Mutating a minibinder against a phosphotyrosine protein phosphatase I domain

The target is a phosphotyrosine protein phosphatase I domain-containing protein from Verrucomicrobiota.

Target sequence: MKSVLFLCTGNWYRSRLSEILFNYYAMMSKIEWRADSRGLTETSIQGISPDALDFLEKKGLHTLMEEPRNPEAVKVSDLEQSDLIIVLCRDEHEGMMRERFGQIPKILESQGKLRFWNVFDVPAEPSTGFKGLFGAKSKRQSQPSVSSSEHADLAVKLLIHELGEQQMPATREQDPSASEES

Starting minibinder: MSPEEQQEYATARLGVALQLQMLEQKGIPLTDEEIEKQGRVAKPVWGIEYDLFLKVLGELLEEAARQ

Backbone model:
């Protein structure tokens, strides 16, 4: 059983939602991965974000969260014990990671053990982060926005697909037509 | 564009951007073979057709080149 750790600021919304969605999709896809999540700050906020609960309700998964745990802050041991670490938003969290853990996150990233996503905390354009003179500040056009929950869901689905491929490297050996031609 | 088409387009842009980010983070070059592979992933994972994937991919790459 391999582990992924999702990190955001408070462990109240984005990382907690990502953990729940990952564990659900991992179970449905029968991949041998399990998620946990932590926050980069200490917080007294309890439970889970209403936005996360609303999103889970739309997916029929709200009953899995009848008594959600409170946010928990990350420790260096959490990083060491995880096979993969996903830090939800580089722009927000890279500095927080460096402040809390020094050079460890950069080393882990260089080894492919830590990745940054760009899951924003508020509705924003799902662009690559271009910041020109006419950037998003005044030119956010009438394009539909994608919520943080929708962004996390898509990113988790892609990760599940990637990990599923790694777990099943012998897919060519599953071709029965090649075996039956004799 | 209808609101439904606008939402499909927004989802496609985000999905393809995530695929590009994943390839960059893993150091996988964006060859013609890899583009085809990623386009075939887009439909089962988030329900976009190959033609929309290619259109969106081209737009995202052009935007990145301007940066």
């Amino acid at each position: 059983m391999k582990s992924v750790l999702f990190l955001c600021t408070g462990n109240w919304y984005r990382s907690r939602l990502s953990e729940i969605l990952f564990n659900y999709y991992a179970m449905m896809s029968k991949i041998e991965w399990r998620a946990d999540s932590r926050g980069l700050t200490e917080t007294s906020i309890q439970g889970i974000s209403p936005d996360a609960l609303d999103f889970l309700e739309k997916k029929g998964l709200h009953t899995l969260m009848e008594e959600p745990r409170n946010p928990e802050a990350v420790k260096v041991s959490d990083l060491e014990q995880s096979d993969l670490i996903i830090v939800l938003c580089r722009d927000e969290h890279e500095g927080m990671m460096r402040e809390r853990f020094g050079q460890i996150p950069k080393i882990l990233e260089s080894q492919g053990k830590l990745r940054f996503w760009n899951v924003f905390d508020v509705p924003a354009e799902p662009s690559t982060g271009f910041k020109g003179l006419f950037g998003a500040k005044s030119k956010r056009q009438s394009q539909p926005s994608v919520s943080s929950s929708e962004h996390a869901d898509l990113a988790v689905k892609l990760l599940i697909h990637e990990l599923g491929e790694q777990q099943m490297p012998a897919t060519r050996e599953q071709d029965p037509s090649a075996s039956e031609e004799s | 564009m209808s609101p439904e088409e606008q939402q499909e387009y927004a989802t496609a842009r985000l999905g393809v951007a995530l695929q590009l980010q994943m390839l960059e983070q893993k150091g996988i070059p964006l060859t013609d073979e890899e583009i085809e592979k990623q386009g075939r992933v887009a439909k089962p994972v988030w329900g976009i057709e190959y033609d929309l994937f290619l259109k969106v991919l081209g737009e995202l790459l052009e935007e990145a080149a301007r940066q």

All structures and effects here are computed, with each verdict resting on a structure prediction model's interface score rather than on an experiment.

Step 1 makes the binder mutation Val45→Ala, and the predicted effect is negative. In the starting design, which remains the parent, Val45 sits on helix 2 and rests against target Lys157 and His161. With alanine, the binder cannot be placed on the target with confidence. Valine's branched side chain probably supplies packing that a lone methyl group cannot.

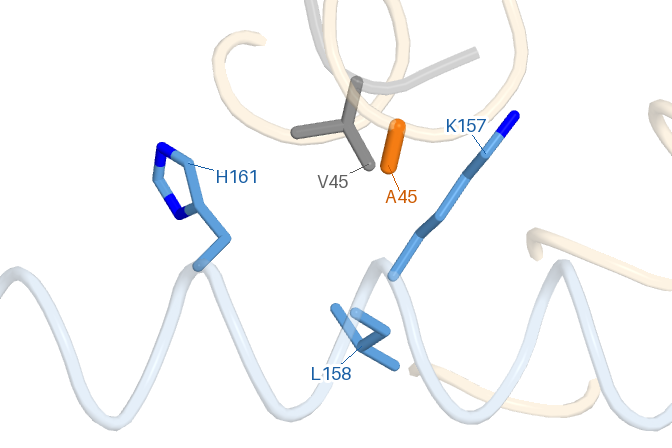
Val45→Ala, with the old side chain in gray, the new one in orange, and target Lys157, Leu158 and His161 in blue. The close-ups each come from a single predicted structure, whose polar contacts are dashed; some don't hold up in repeat predictions, and the text doesn't count them.

Step 2, Gln67→His, is about level with the parent by the score. Glutamine at the binder's C-terminus has no consistent partner, whereas histidine lies against target Ala136, and binder Met22 picks up target Leu158. These added contacts bring no clear predicted benefit, and the mutation is not kept.

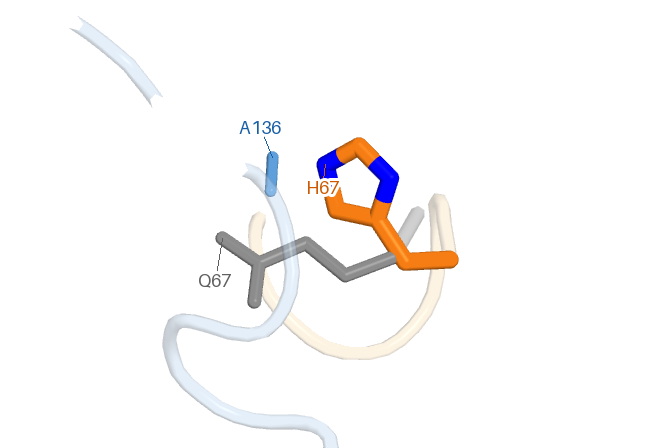
Gln67→His near target Ala136, with the parent laid onto the new pose.

Step 3 combines Gln7→Met + Gln21→Thr + Val41→Tyr + Gln67→Phe and is inferior by the score. In the parent, Gln7 grazes target Ser145 and Glu150, Gln21 grazes target Asn118, and Val41 leans on target His161. The variant has no reliable docking position and is dropped. Tyrosine may be too bulky in place of Val41, but the cause cannot be assigned to any one mutation.

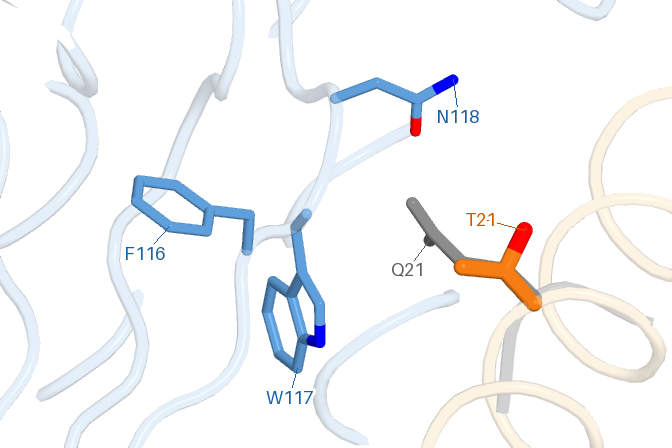
Gln21→Thr on the parent's pose, with target Phe116, Trp117 and Asn118.

In step 4, Ala10→Leu + Leu14→Lys + Gln21→Lys + Arg66→Ile has a negative predicted effect. Leu14, on binder helix 1, nestles among target Val146, His151 and Leu154, while nearby binder Ala10 only skims the surface. The variant's placement is uncertain, and the parent stays. Burying a charged lysine in this largely nonpolar patch is a plausible cost, though the other mutations may contribute.

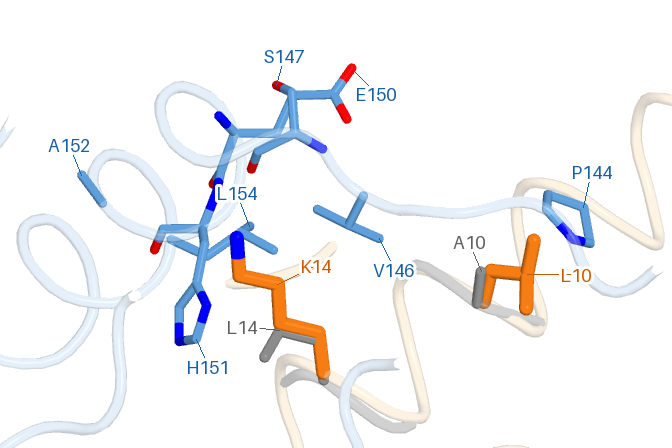
Leu14→Lys and Ala10→Leu on the parent's pose, with target Pro144, Val146, His151 and Leu154.

Step 5 tries Gln7→Phe alone, which proves inferior by the score. The parent's glutamine, early in helix 1, lightly brushes target Ser145 and Glu150. Phenylalanine yields no dependable complex and is discarded. Both neighbors are polar, so a large ring without glutamine's hydrogen-bonding groups is probably a poor match.

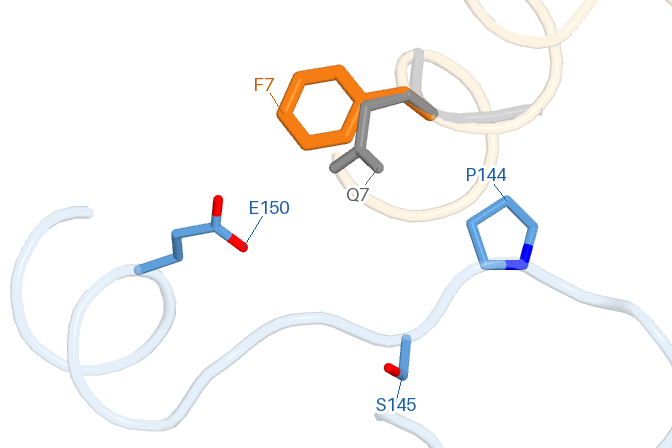
Gln7→Phe on the parent's pose, with target Pro144, Ser145 and Glu150.

For step 6, Lys26→His, the predicted effect is negative. Lys26 on binder helix 1 forms a salt bridge with target Glu162. Histidine is shorter and mostly uncharged at neutral pH, so it likely cannot sustain that pairing. The model no longer settles on a binding position, and lysine stays.

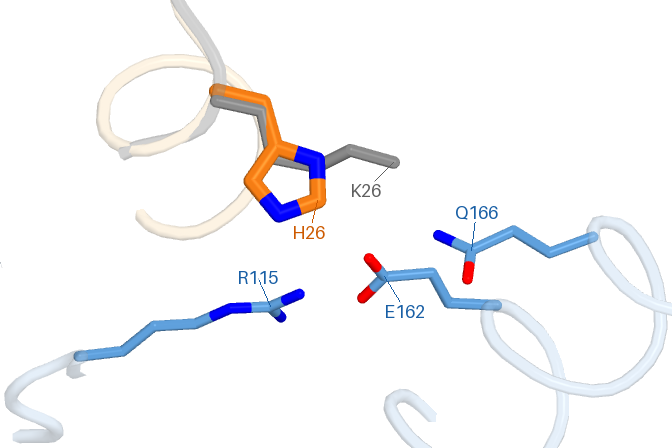
Lys26→His with target Arg115, Glu162 and Gln166.

Step 7 introduces Gln6→Arg + Leu14→Phe + Leu18→Ile + Gln19→Phe, and the score ranks it inferior. All of these helix 1 positions touch the target in the parent: besides the Leu14 patch, Gln6 meets target Pro144, Leu18 meets target Leu154 and Ala155, and Gln19 meets target Leu158. No trustworthy arrangement emerges, and the set is dropped. The new rings may crowd the target helix, although their effects are not isolated.

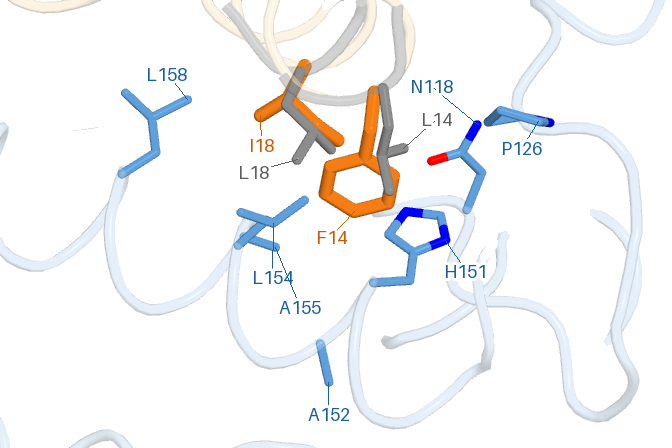
Leu14→Phe and Leu18→Ile on the parent's pose, with target His151, Leu154, Ala155 and Leu158.

Step 8, Gln6→Phe, has a negative predicted effect and is not retained. The parent's glutamine lies against target Pro144, while the variant cannot be docked with confidence. Aromatic rings often stack well on proline, so the contacts do not explain this result.

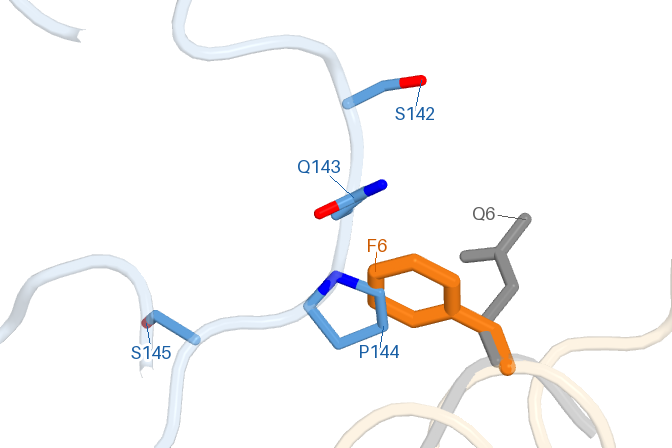
Gln6→Phe on the parent's pose, with target Ser142, Gln143, Pro144 and Ser145.

With Leu14→Pro, step 9 is inferior by the score. Leucine's packing on target Val146, His151 and Leu154 gives way to an uncertain complex, so the parent stands. Proline lacks the backbone amide hydrogen that a helix needs, and it probably distorts helix 1 as well as shortening the side chain's reach.

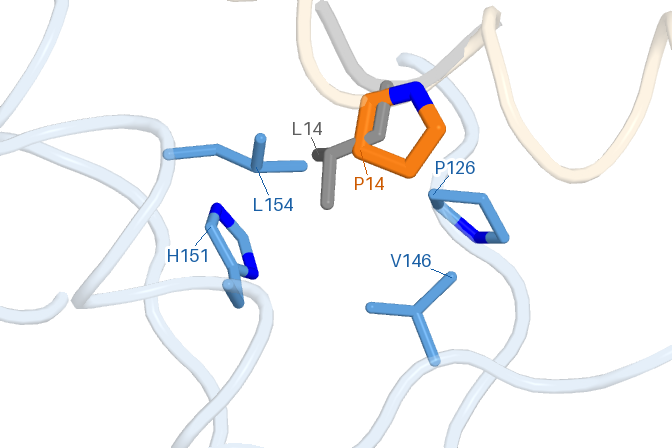
Leu14→Pro on the parent's pose, with target Val146, His151 and Leu154.

Step 10 makes Val45→Gln, and its predicted effect is negative. Valine's fit against target Lys157 and His161 is lost with no convincing arrangement in its place, so valine stays. Since both the smaller alanine and the longer, polar glutamine fall short, the site appears to prefer a compact hydrophobic group with some bulk.

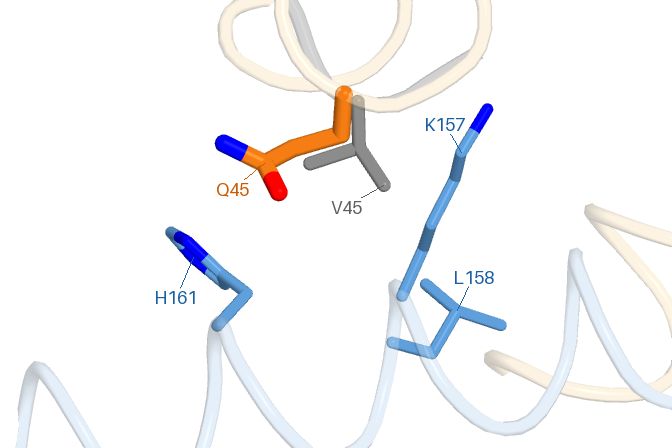
Val45→Gln with target Lys157, Leu158 and His161.

In step 11, Gln19→Tyr is roughly neutral by the score. Glutamine rests on target Leu158, which tyrosine only brushes. The binder shifts, its Lys37 forming a salt bridge with target Glu165 and its Trp46 a hydrogen bond to the backbone of target Leu154. The gains and the looser packing may offset each other, and the parent is unchanged.

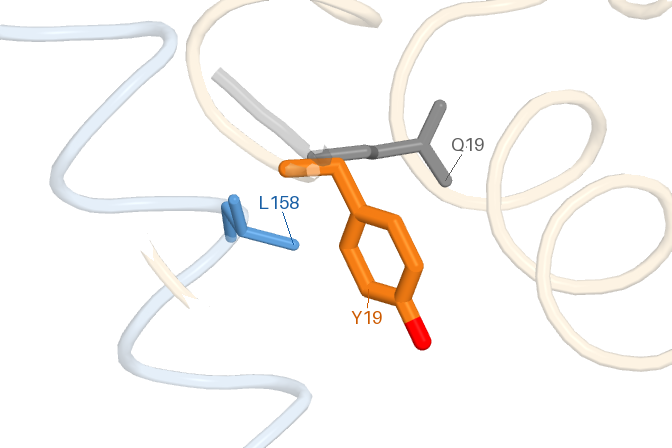
Gln19→Tyr beside target Leu158.

Step 12, Gln6→Met + Leu14→Ala + Leu18→Ala + Val41→Met, comes out inferior by the score. Together, the parent's Leu14 and Leu18 cover target Val146, His151, Leu154 and Ala155. The variant lacks a reliable placement and is set aside. Trimming both leucines likely strips away much of that nonpolar cover, though the methionines could also matter.

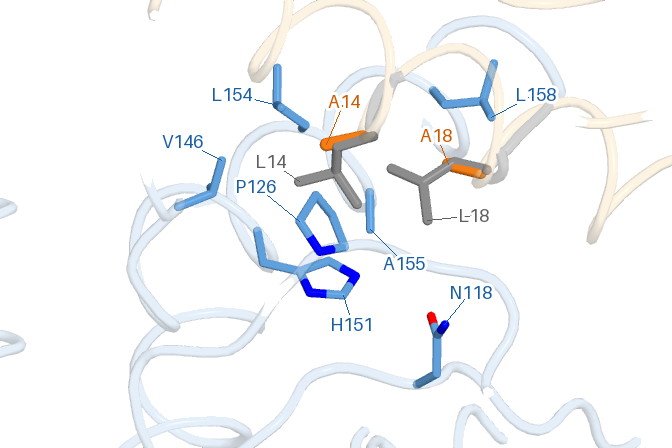
Leu18→Ala and Leu14→Ala on the parent's pose, with target Val146, His151, Leu154 and Ala155.

Step 13 makes Trp46→Asn, and the predicted effect is strongly positive. On binder helix 2, tryptophan spans target Leu154 and Leu158, while asparagine packs on Leu154 alone. Meanwhile binder Leu18 reaches target His151, and binder Val45 reaches target Leu158. Removing the large ring may let its neighbors settle closer to the target helix in this sequence context. This variant becomes the parent.

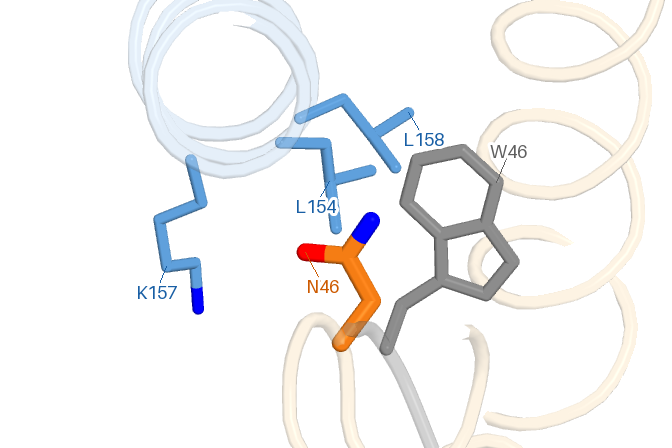
Trp46→Asn with target Leu154, Lys157 and Leu158.

Step 14, Leu14→Val, is far superior by the score and is carried forward. Valine touches the same target residues as leucine, Val146, His151 and Leu154, and binder Asn46 gains a hydrogen bond to the backbone of target Leu154. A shorter side chain that is still hydrophobic may permit a closer approach here while keeping the patch covered.

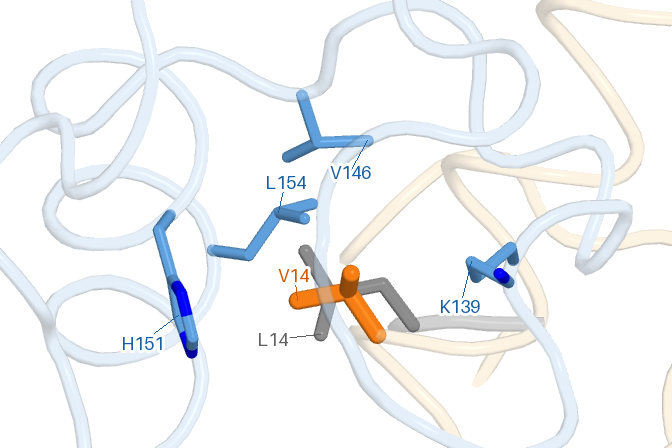
Leu14→Val with target Val146, His151 and Leu154.

For step 15, Gly15→Ala + Gln19→Met + Pro44→Lys + Asn46→Trp, the predicted effect is positive, and the set passes into the parent. Binder Ala15 sits against target Leu154, which glycine hardly reached. Met19 has only a light touch on target Leu158, and Lys44 grazes target His161, where proline had no regular contact. The returning tryptophan keeps the hydrogen bond to the target's Leu154 backbone and gives up one to Lys157, packing instead across Leu154, Lys157 and Leu158. Binder Leu18 and Val45 lose contact with target Leu158.

Replacing glycine and proline may steady both helices, but no mutation can be credited alone. Tryptophan might fit better in these altered surroundings than it did before step 13, or the other changes might outweigh its cost.

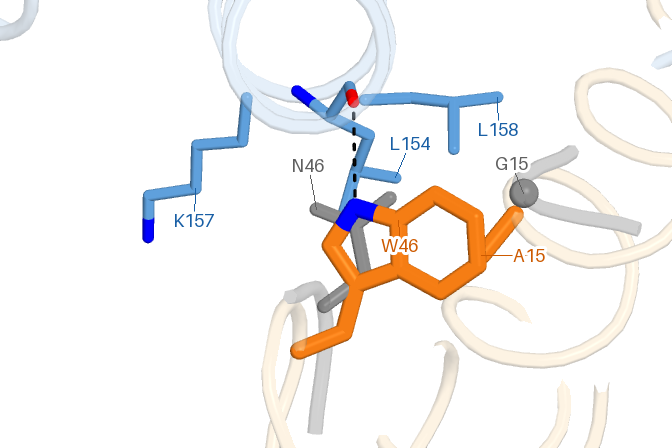
Asn46→Trp and Gly15→Ala with target Leu154, Lys157 and Leu158.

Step 16 combines Gln21→Val + Val41→His + Val45→Gln + Arg66→Phe and is far inferior by the score. In this parent, Gln21 hydrogen-bonds to the backbone of target Phe116, Val41 and Val45 both press on target His161, and Arg66 has no stable partner. The variant cannot be positioned reliably and is dropped. A valine side chain at 21 cannot make that hydrogen bond, and Val45→Gln was unfavorable alone in step 10, so both are reasonable suspects.

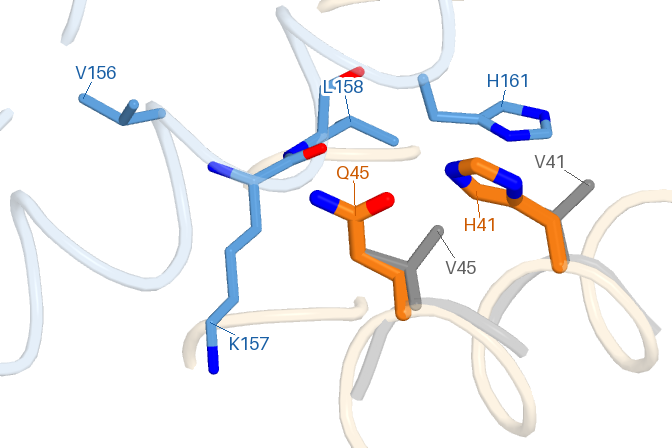
Val45→Gln and Val41→His on the parent's pose, with target Lys157, Leu158 and His161.

In step 17, Ala15→Leu has a strongly negative predicted effect. Alanine's methyl group on binder helix 1 lies directly against target Leu154, whereas leucine leaves the complex poorly defined. There is probably too little room for a longer, branched side chain, and alanine is retained.

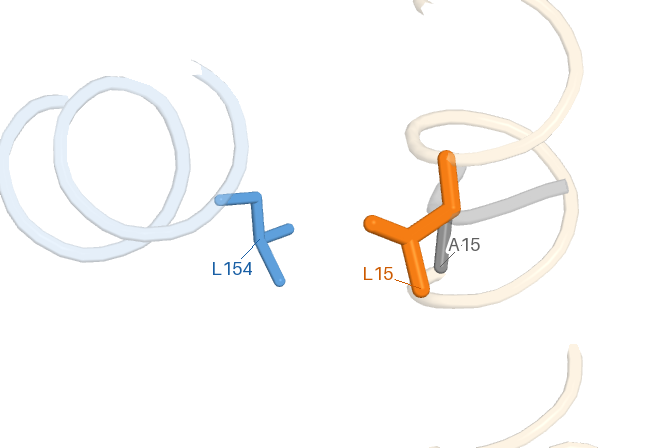
Ala15→Leu beside target Leu154.

Step 18 tries Val14→Leu + Leu18→Ile + Asp32→Glu + Glu34→Ile, which leaves the score essentially unchanged. Binder position 14 still meets target Val146, His151 and Leu154, and position 18 still meets target His151, Leu154 and Ala155. Positions 32 and 34 on helix 2 make no lasting target contact before or after. Valine's large advantage in step 14 may therefore depend on context, or the accompanying mutations may compensate for its loss. The parent is kept.

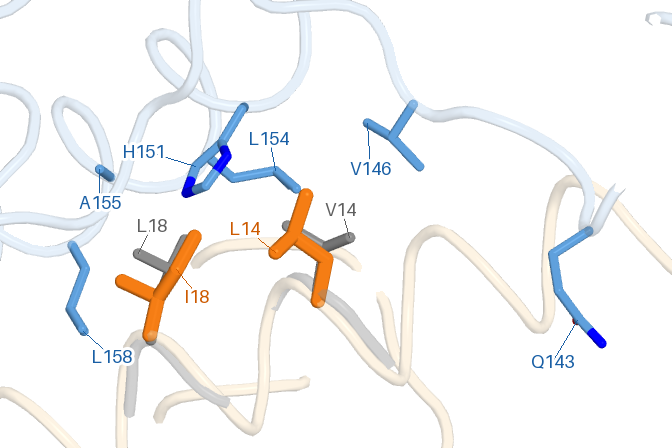
Val14→Leu and Leu18→Ile with target Val146, His151, Leu154 and Ala155.

The best design overall is the one from step 15, which is far superior to the start by the score and has a confidently predicted interface. Its net changes are Leu14→Val + Gly15→Ala + Gln19→Met + Pro44→Lys, with position 46 back at tryptophan.

Final sequence: MSPEEQQEYATARVAVALMLQMLEQKGIPLTDEEIEKQGRVAKKVWGIEYDLFLKVLGELLEEAARQ

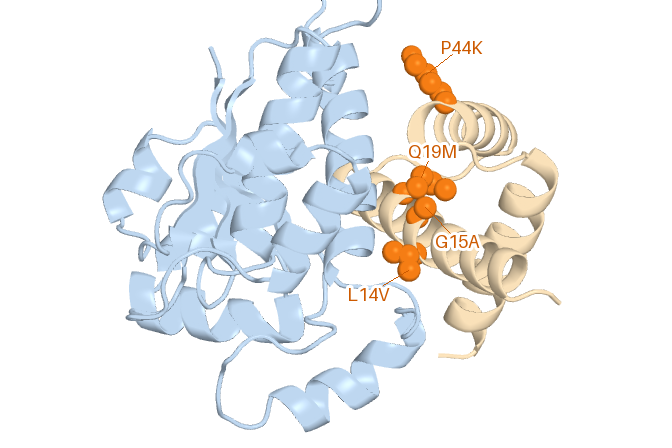
The whole final complex, with the target in pale blue, the binder in pale orange, and side chains that differ from the start as orange spheres.

Against this target, the predictions favor a closely fitted nonpolar face over the target helix that carries His151, Leu154, Ala155 and Leu158. Binder Thr11, Val14, Ala15 and Leu18 gather around target Leu154, and Met22 covers target Leu158. Positions 14 and 18 suit medium aliphatic side chains, with valine preferred to leucine at 14 in the only direct comparison, while position 15 suits a small one. On helix 2, compact valines at 41 and 45 meet target His161. Position 46 can hydrogen-bond to the target's Leu154 backbone as either asparagine or tryptophan, and the better choice may depend on its neighbors.

Around this core, the predictions favor polar side chains: Lys26 to pair with target Glu162, Gln7 to bond to the backbone of target Ser145, and Gln21 and Gln25 to bond to that of target Phe116. They disfavor phenylalanine at binder position 6 or 7, proline at 14, leucine at 15, histidine at 26, and alanine or glutamine at 45. Lysine, phenylalanine or alanine at 14 and larger residues at 41 also look unpromising, although that evidence comes only from combined mutations.